# Fitting a nanobody to a HicB-like antitoxin

A lone tryptophan sits among alanines and glutamates on a helix of our target, a bacterial protein with a HicB-like antitoxin domain. That helix and the neighboring strands form the site where a nanobody is modelled to dock.

Target sequence: MKTLNDYMKMSYRMEIVEDKDEGGYVVSYPDLPGCITCGKTIEDAVVNAVDAKKAWIEAALEEGIEIHEPDNLEDYLQMSSTFLHC

Starting nanobody: QVQLQESGGGLVQAGGSLRLSCTTSGFDFEFSFMSWFRQAPGEEREFVGEIGRSSRSTRYADSVKGRFTISRDNAKNTFYLQMNSLKTEDTAVYYCARSLAAGSDLVPERLYSPWGQGTQVTVSS

Modelled complex:
Amino acid sequence: MKTLNDYMKMSYRMEIVEDKDEGGYVVSYPDLPGCITCGKTIEDAVVNAVDAKKAWIEAALEEGIEIHEPDNLEDYLQMSSTFLHC
Amino acid sequence: QVQLQESGGGLVQAGGSLRLSCTTSGFDFEFSFMSWFRQAPGEEREFVGEIGRSSRSTRYADSVKGRFTISRDNAKNTFYLQMNSLKTEDTAVYYCARSLAAGSDLVPERLYSPWGQGTQVTVSS
């Protein structure tokens, strides 16, 4: 049985989109449905997103809701060692 | 500290309208998603609607679609619930809450914090 700490160590991708109309940034996790936040700066938005991920996973564990695991980081990169350097 | 306070509740006849306000402090309201909930006596707390940063980012429970509208005024750190065509079944205590993450499921109460103290809305026939 995986714990909050186990999930927090996993490589969940963040998608960050600038809101050109109203300012600030929206952050979502493709593998955690309904885990969306925003912030005034990229820094604020990411800090808020990490806090939201923790709260989301805690809620899911408490309620018995399925938690998807992300693709392995190595599989995601799918690159030779020489250009892992993006 | 972080605070939410609802106001504008009261007694209204069926078919009437009310506007609720939720005044906030102690957090970055402009960059927060906000929600309205309601609870009738003996019932579980029910999602009413949610607003994101833009007025285009609203969603509503089916039971209130077309009758209720959520709006926000970031300069006043306040968001609103305009309730039109009220029915007796809309009678409840209405609560505002900050969404910790834009929820895909209304069940996990811990995804909302903090919560307001509530304001009573009573719709008479």
């Amino acid at each position: 049985m995986k714990t909050l700490n186990d999930y927090m160590k996993m490589s969940y991708r963040m998608e960050i989109v600038e809101d050109k109309d109203e300012g600030g940034y929206v952050v979502s996790y493709p593998d955690l449905p309904g885990c969306i936040t925003c912030g005034k700066t990229i820094e604020d938005a990411v800090v808020n997103a990490v806090d939201a991920k923790k709260a989301w996973i805690e809620a899911a564990l408490e309620e018995g809701i399925e938690i998807h695991e992300p693709d392995n980081l190595e599989d995601y990169l799918q690159m030779s060692s020489t250009f892992l350097h993006c | 500290q972080v605070q939410l306070q609802e106001s504008g509740g009261g007694l209204v006849q069926a078919g009437g309208s009310l506007r609720l306000s939720c005044t906030t402090s102690g957090f970055d309201f402009e960059f927060s998603f906000m929600s309205w909930f309601r609870q009738a006596p003996g019932e579980e707390r029910e999602f009413v609607g949610e607003i994101g940063r833009s007025s285009r980012s609203t969603r509503y429970a089916d039971s209130v679609k077309g009758r209720f509208t959520i709006s926000r005024d970031n300069a006043k750190n306040t968001f609103y619930l305009q309730m039109n065509s009220l029915k007796t079944e809309d009678t409840a205590v209405y609560y505002c809450a900050r969404s910790l993450a834009a929820g895909s499921d209304l069940v996990p109460e811990r995804l909302y914090s903090p919560w307001g103290q509530g304001t009573q809305v009573t719709v008479s026939s």

All structures here are predictions, and every outcome is computed from the modelled interface rather than measured. Residues are numbered sequentially along each chain, without an antibody numbering scheme.

At the start, the nanobody's F31 and F33 in CDR1 and R53 in CDR2 meet the target's strands. In CDR3, A102 pairs its backbone with that of target I36, while P108, R110 and L111 lie along the helix. A script picks the changes, and each trial is built on and compared with the incumbent, the best design so far.

## Trial 1: L100->Q

With L100->Q in CDR3, the design ranks lower. The leucine only grazes target T37, A52 and A55, yet the glutamine variant cannot be placed reliably. A polar amide may be unwelcome beside these alanines, though there are no new contacts to test that idea against. Leucine stays.

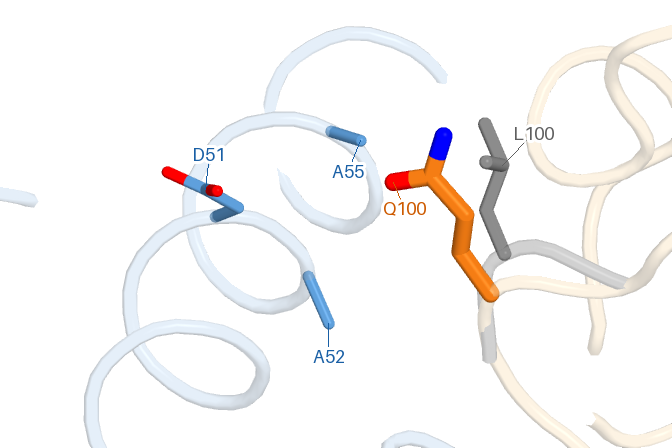
L100->Q, with the old side chain in gray, the new one in orange, and target D51, A52 and A55 in blue. In every panel, a dashed line is a polar contact in that particular model; some don't hold up in repeat predictions, and the text doesn't count them.

## Trial 2: F31->M

F31->M in CDR1 is predicted to impair binding and is dropped. The phenylalanine lies across target G23, G24, C38, G39 and K40, whereas the methionine variant's docking is uncertain. Glycines leave the backbone exposed, and a flat ring probably covers such a surface better than a flexible chain.

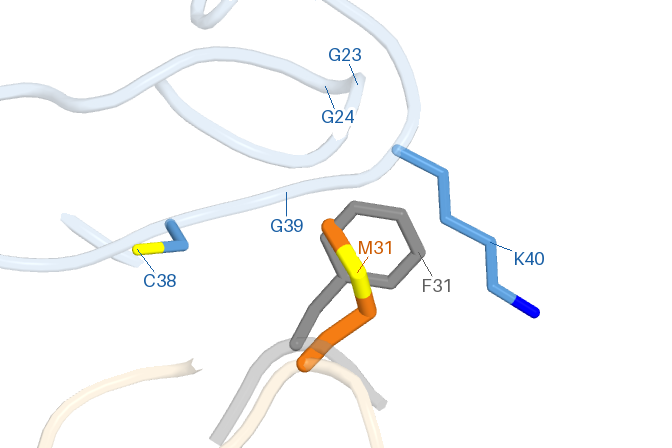
F31->M beside target G23, G24, C38, G39 and K40.

## Trial 3: F31->A, R53->N, G103->A

Together, F31->A, R53->N and G103->A rank far worse, and none is kept. They remove the F31 ring and an arginine that forms a salt bridge with target D19 and hydrogen bonds to the backbone of E22 and G23. The binder's G103 merely brushes target G34. No dependable complex emerges, and the blame cannot be divided among the changes.

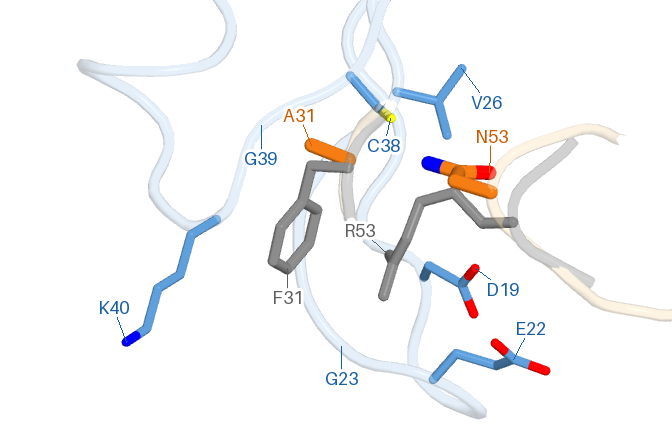
R53->N and F31->A overlaid on the incumbent's pose, near target D19, E22, G23, C38 and K40.

## Trial 4: A101->H

The CDR3 change A101->H is inferior by the score, so alanine remains. Its methyl group sits lightly among target G34, C35, I36, T37 and A52. Histidine may be too bulky or too polar for that space, although its position is too uncertain to say.

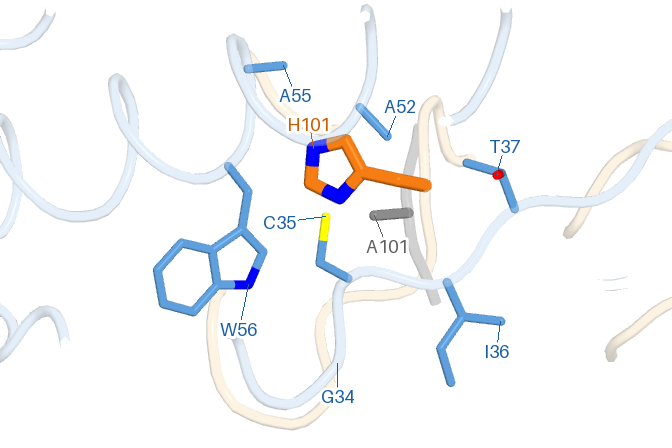
A101->H among target G34, C35, I36, T37, A52 and W56.

## Trial 5: G103->F

G103->F in CDR3 ranks about the same. Where glycine skims target G34, phenylalanine rests against both G34 and the tryptophan, W56. The added contact brings no clear predicted benefit, and the starting design is still the incumbent.

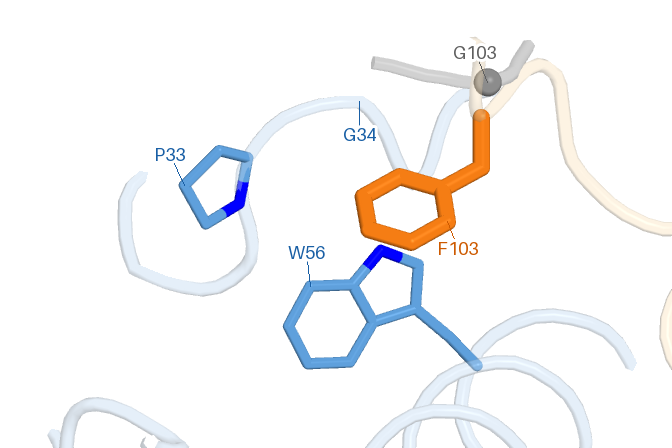
G103->F with target P33, G34 and W56.

## Trial 6: S104->L

Next door, S104->L leaves the ranking essentially unchanged. Serine touches target G34, while leucine finds no lasting partner, and the binder's F33 shifts from target T37 to I36. The serine's contact seems to matter little, but the incumbent stands.

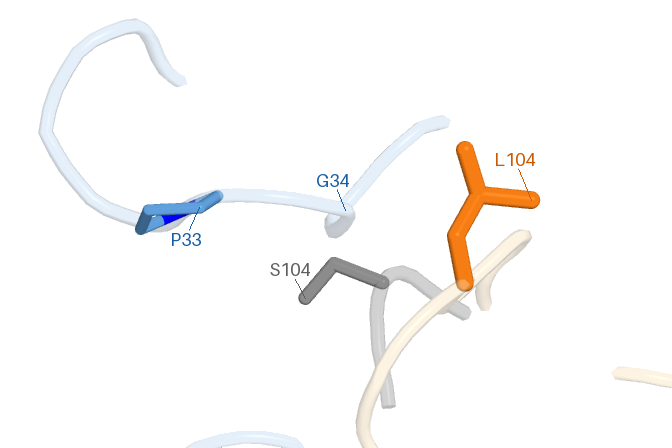
S104->L near target P33 and G34.

## Trial 7: P108->S

P108->S in CDR3 is predicted to improve binding. Serine keeps proline's contact with target A59 and adds a hydrogen bond to E62 and a backbone hydrogen bond to E63. Its neighbors join in: the binder's L106 now lies against target A59 and E63, and the backbone of V107 bonds to E63.

Proline has neither a hydroxyl nor a backbone NH, and it restricts a loop's shape. Serine plausibly lets this stretch settle against the helix while offering donors to the glutamates. This variant becomes the incumbent.

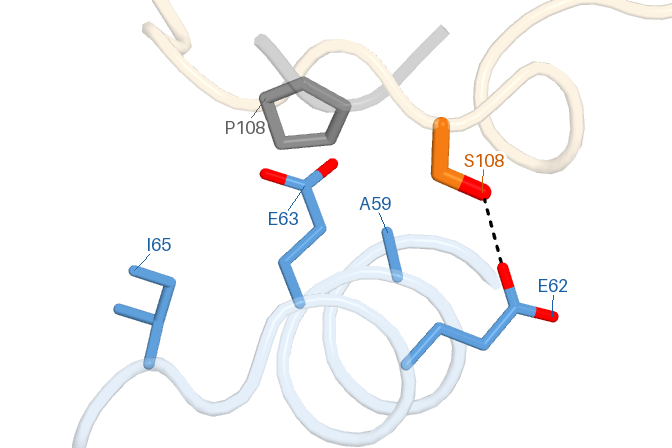
P108->S alongside target A59, E62, E63 and I65.

## Trial 8: A101->V

After A101->V, the modelled interface improves, and the change is carried forward. Alanine contacts target C35 in the incumbent, and valine reaches A52 as well. The binder's A102 also settles against target I36, although F31 loses C38 and F33 loses T37 and C38. A small branched hydrocarbon appears to fill the gap between strand and helix better than alanine or histidine.

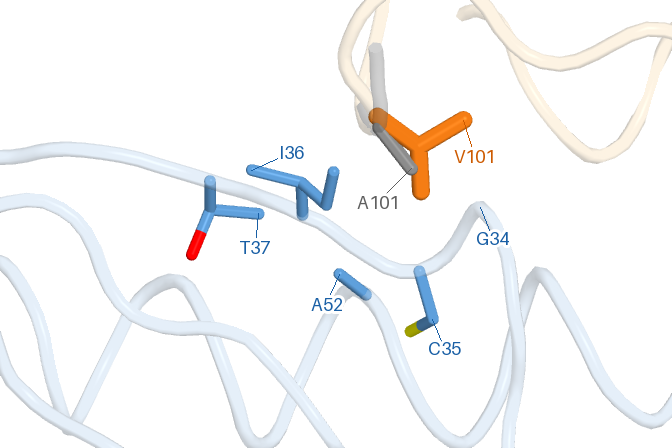
A101->V among target G34, C35, I36, T37 and A52.

## Trial 9: R53->S, V101->Q, R110->N

The combination of R53->S, V101->Q and R110->N ranks far lower and is discarded. It takes away the charges that pair R53 with target D19 and R110 with target E58 and E62, and it puts an amide where valine meets C35 and A52. With no trustworthy placement for the variant, any of these could be responsible.

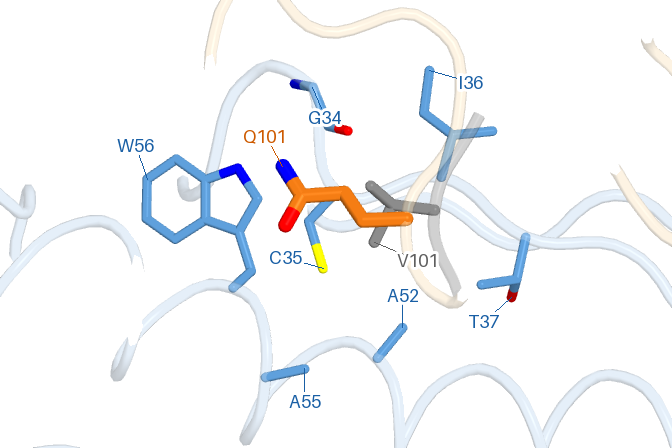
V101->Q overlaid on the incumbent's pose, with target C35, I36, A52, A55 and W56.

## Trial 10: R53->N, A102->F, L111->I

With R53->N, A102->F and L111->I, the modelled interface deteriorates. Asparagine still touches target C38 but lacks arginine's links to D19, E22 and G23. F102 keeps the backbone hydrogen bond to target I36 while losing the packing there, and I111 holds A55 and A59 but not W56. The binder's F33 gains contact along the strand. Losing the arginine is a plausible cause, though it is not isolated, and the incumbent stays.

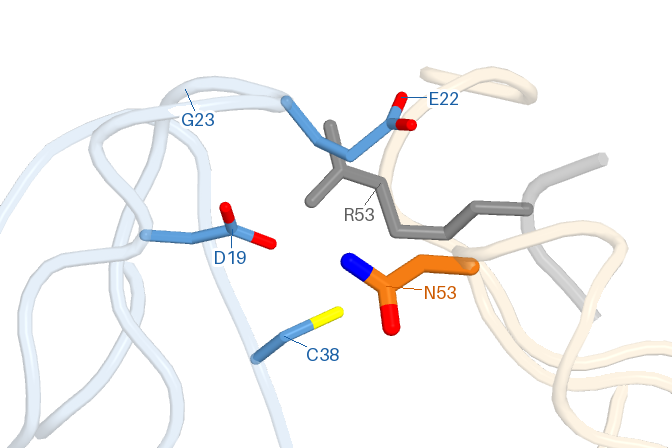
R53->N facing target D19, E22, G23 and C38.

## Trial 11: F31->S, R53->K, L106->T

F31->S, R53->K and L106->T are together predicted to impair binding severely, so they are set aside. The incumbent's L106 spreads over target W56, A59, A60, E63 and I65, and threonine is shorter and more polar. Serine removes the ring from the target's glycines, and lysine keeps arginine's charge without its broad array of hydrogen bond donors. Each could hurt, but the variant's docking is too doubtful to tell.

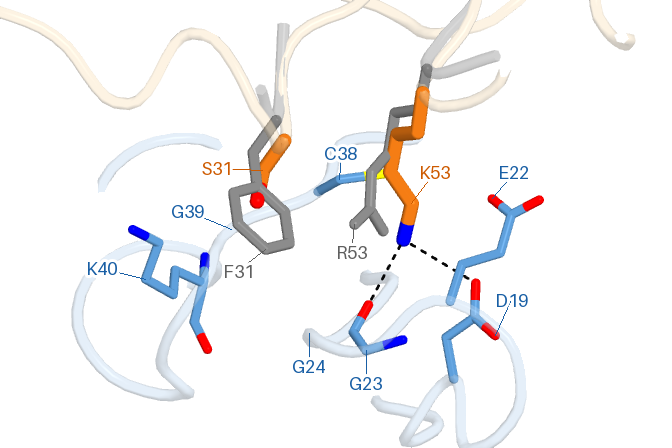
R53->K and F31->S near target D19, E22, G23, G24, G39 and K40.

## Trial 12: V101->F

V101->F ranks much worse. The ring keeps valine's contacts with target C35 and A52 and extends to A55 and W56. Meanwhile the binder's L111 loses W56, A102 loses its packing against I36, and CDR1 shifts along the strands. The ring seems to win its space by displacing its neighbors. Valine is retained.

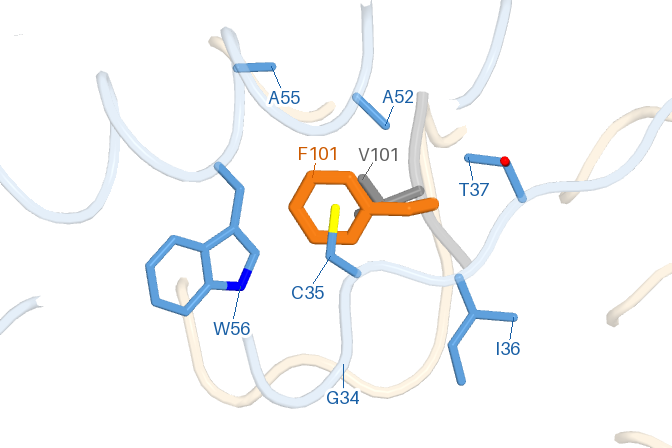
V101->F among target C35, I36, A52, A55 and W56.

## Trial 13: F31->L

F31->L is inferior by the score and goes no further. Of phenylalanine's partners, target G23, G24, G39 and K40, leucine keeps only K40. A new salt bridge from the binder's D28 to K40 and renewed strand contacts from F33 do not make up the difference. As with methionine, being hydrophobic is apparently not enough here.

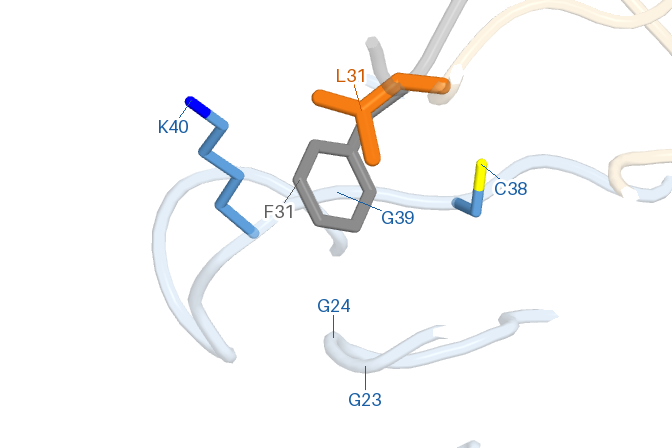
F31->L beside target G23, G24, C38, G39 and K40.

## Trial 14: L111->I

On its own, L111->I ranks level with the incumbent and is not adopted. Leucine touches target A55, W56 and A59, and isoleucine only A55, while the binder's V101 picks up W56. This tolerance suggests that the decline in trial 10 owes more to the other changes or to their combination.

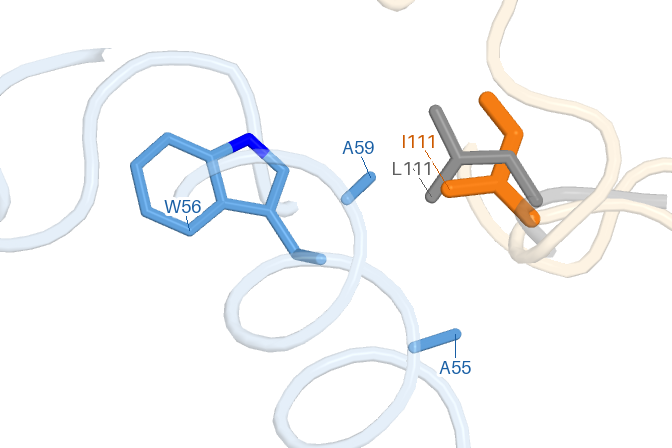
L111->I with target A55, W56 and A59.

## Trial 15: F33->Y, E109->P, R110->A

The set of F33->Y, E109->P and R110->A is superior by the score and becomes the incumbent. Tyrosine, like phenylalanine, only grazes target C38, and position 109 has no stable contact before or after. A110 still touches target E58 but gives up arginine's salt bridges to E58 and E62. Elsewhere, the binder's L100 gains A55, L106 loses W56 and A60, and L111 loses W56.

These contacts do not explain the gain. Proline might steady the loop, but no single change can take the credit.

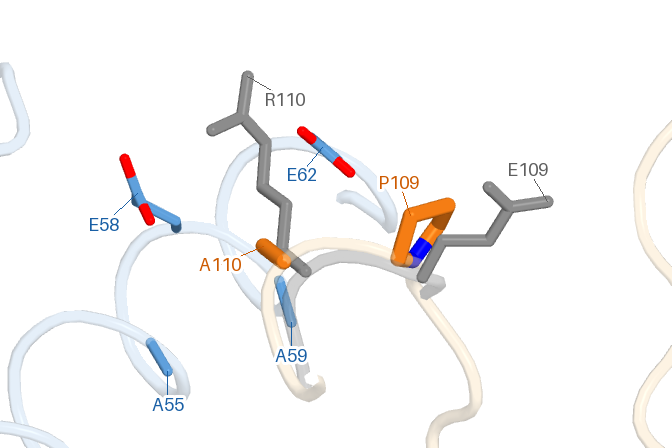
R110->A and E109->P near target A55, E58, A59 and E62.

## Trial 16: S55->D

The binder's S55->D, in CDR2, makes no appreciable difference to the ranking. Neither side chain engages the target consistently, which may be why the new charge is tolerated. Serine stays.

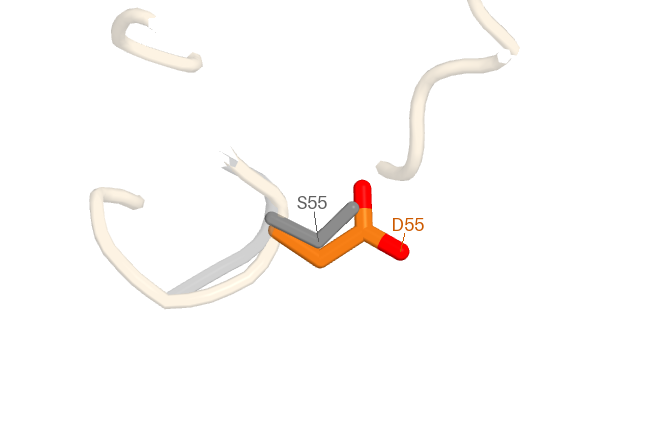
S55->D, with no target residue close enough to draw.

## Trial 17: L111->W

With L111->W, the modelled interface deteriorates sharply. Leucine rests on target A55 and A59, and tryptophan trades A55 for W56. Despite some new contacts elsewhere, the binder's S108 loses its packing against A59, F31 against G23 and R53 against E22. Such distant effects suggest that the large ring nudges the whole nanobody out of position. Leucine is kept.

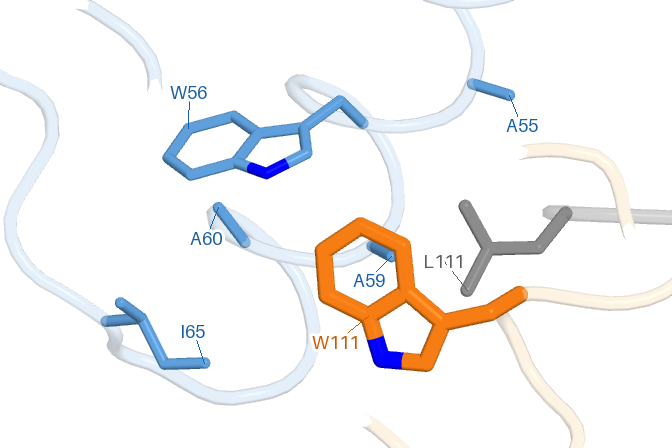
L111->W alongside target A55, W56, A59, A60 and I65.

## Trial 18: F31->D

F31->D ranks far lower, leaving the incumbent in place. Aspartate forms a salt bridge with target K40 and a hydrogen bond to its backbone, but it leaves G23 and G24 and brings a negative charge close to D44. The binder's R53 also loses its hold on E22. Lost coverage and repulsion probably outweigh the new polar bonds.

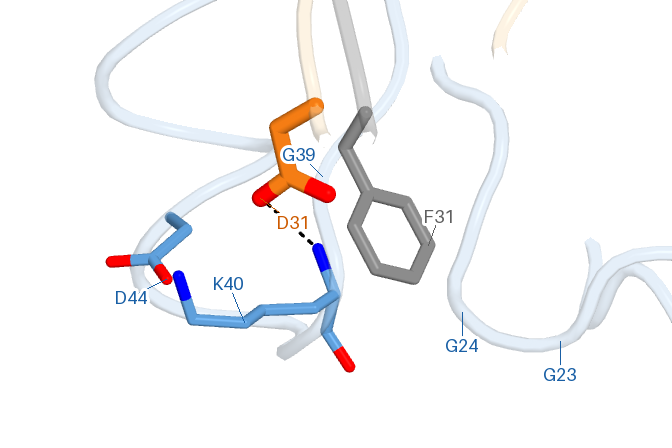
F31->D near target G23, G24, G39, K40 and D44.

## Trial 19: G103->F

Tried on the present incumbent, G103->F ranks higher and is kept. Neither glycine nor phenylalanine has a persistent target contact here, and the only addition is the binder's Y33 settling against target C38. That leaves the gain largely unexplained, though the shape of CDR3 may be involved. The same change is neutral in trial 5, so its value seems to depend on the surrounding sequence.

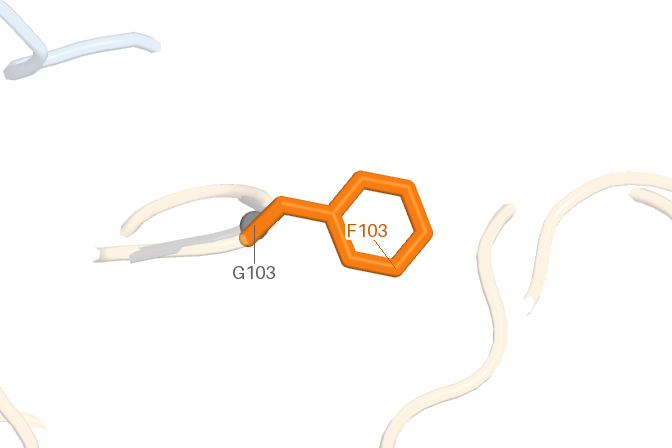
G103->F, with no target residue near enough to be shown.

## What this target wants from a binder

The best design comes from trial 19 and ranks far better than the start. It carries F33->Y, A101->V, G103->F, P108->S, E109->P and R110->A.

Final nanobody: QVQLQESGGGLVQAGGSLRLSCTTSGFDFEFSYMSWFRQAPGEEREFVGEIGRSSRSTRYADSVKGRFTISRDNAKNTFYLQMNSLKTEDTAVYYCARSLVAFSDLVSPALYSPWGQGTQVTVSS

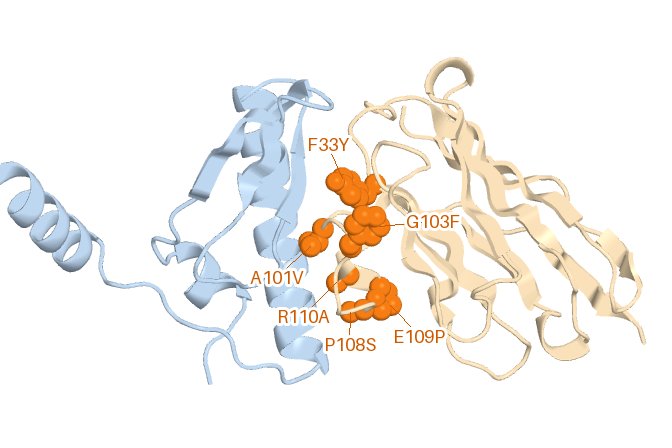
The final complex, with the target in pale blue, the binder in pale orange and the side chains that differ from the start as orange spheres.

On the strands, the predictions favor a flat ring at binder position 31, covering target G23, G24 and G39. Methionine and leucine fall short of phenylalanine, and aspartate does much worse. They also appear to favor arginine at 53, reaching target D19 and the backbone of E22 and G23, although it is only ever replaced alongside other changes. A102 keeps its backbone pairing with target I36 in the best design.

Between strand and helix, the preference is for moderate hydrophobic side chains. Valine suits position 101, against target C35, A52 and W56, and leucine suits 111, against A55 and A59, with isoleucine tolerated. The rings tried at these positions all rank lower, so reaching for the target's tryptophan with extra bulk is best avoided.

At the acidic end of the helix, the predictions favor serine over proline at binder position 108, hydrogen bonding to target E62, with L106 lying alongside. The salt bridges from position 110 appear dispensable, at least with the accompanying changes, while position 100 does better as leucine than as glutamine. Overall, the modelled site rewards a ring on its glycines, compact hydrocarbons by its alanines and hydrogen bond donors at its acidic edges.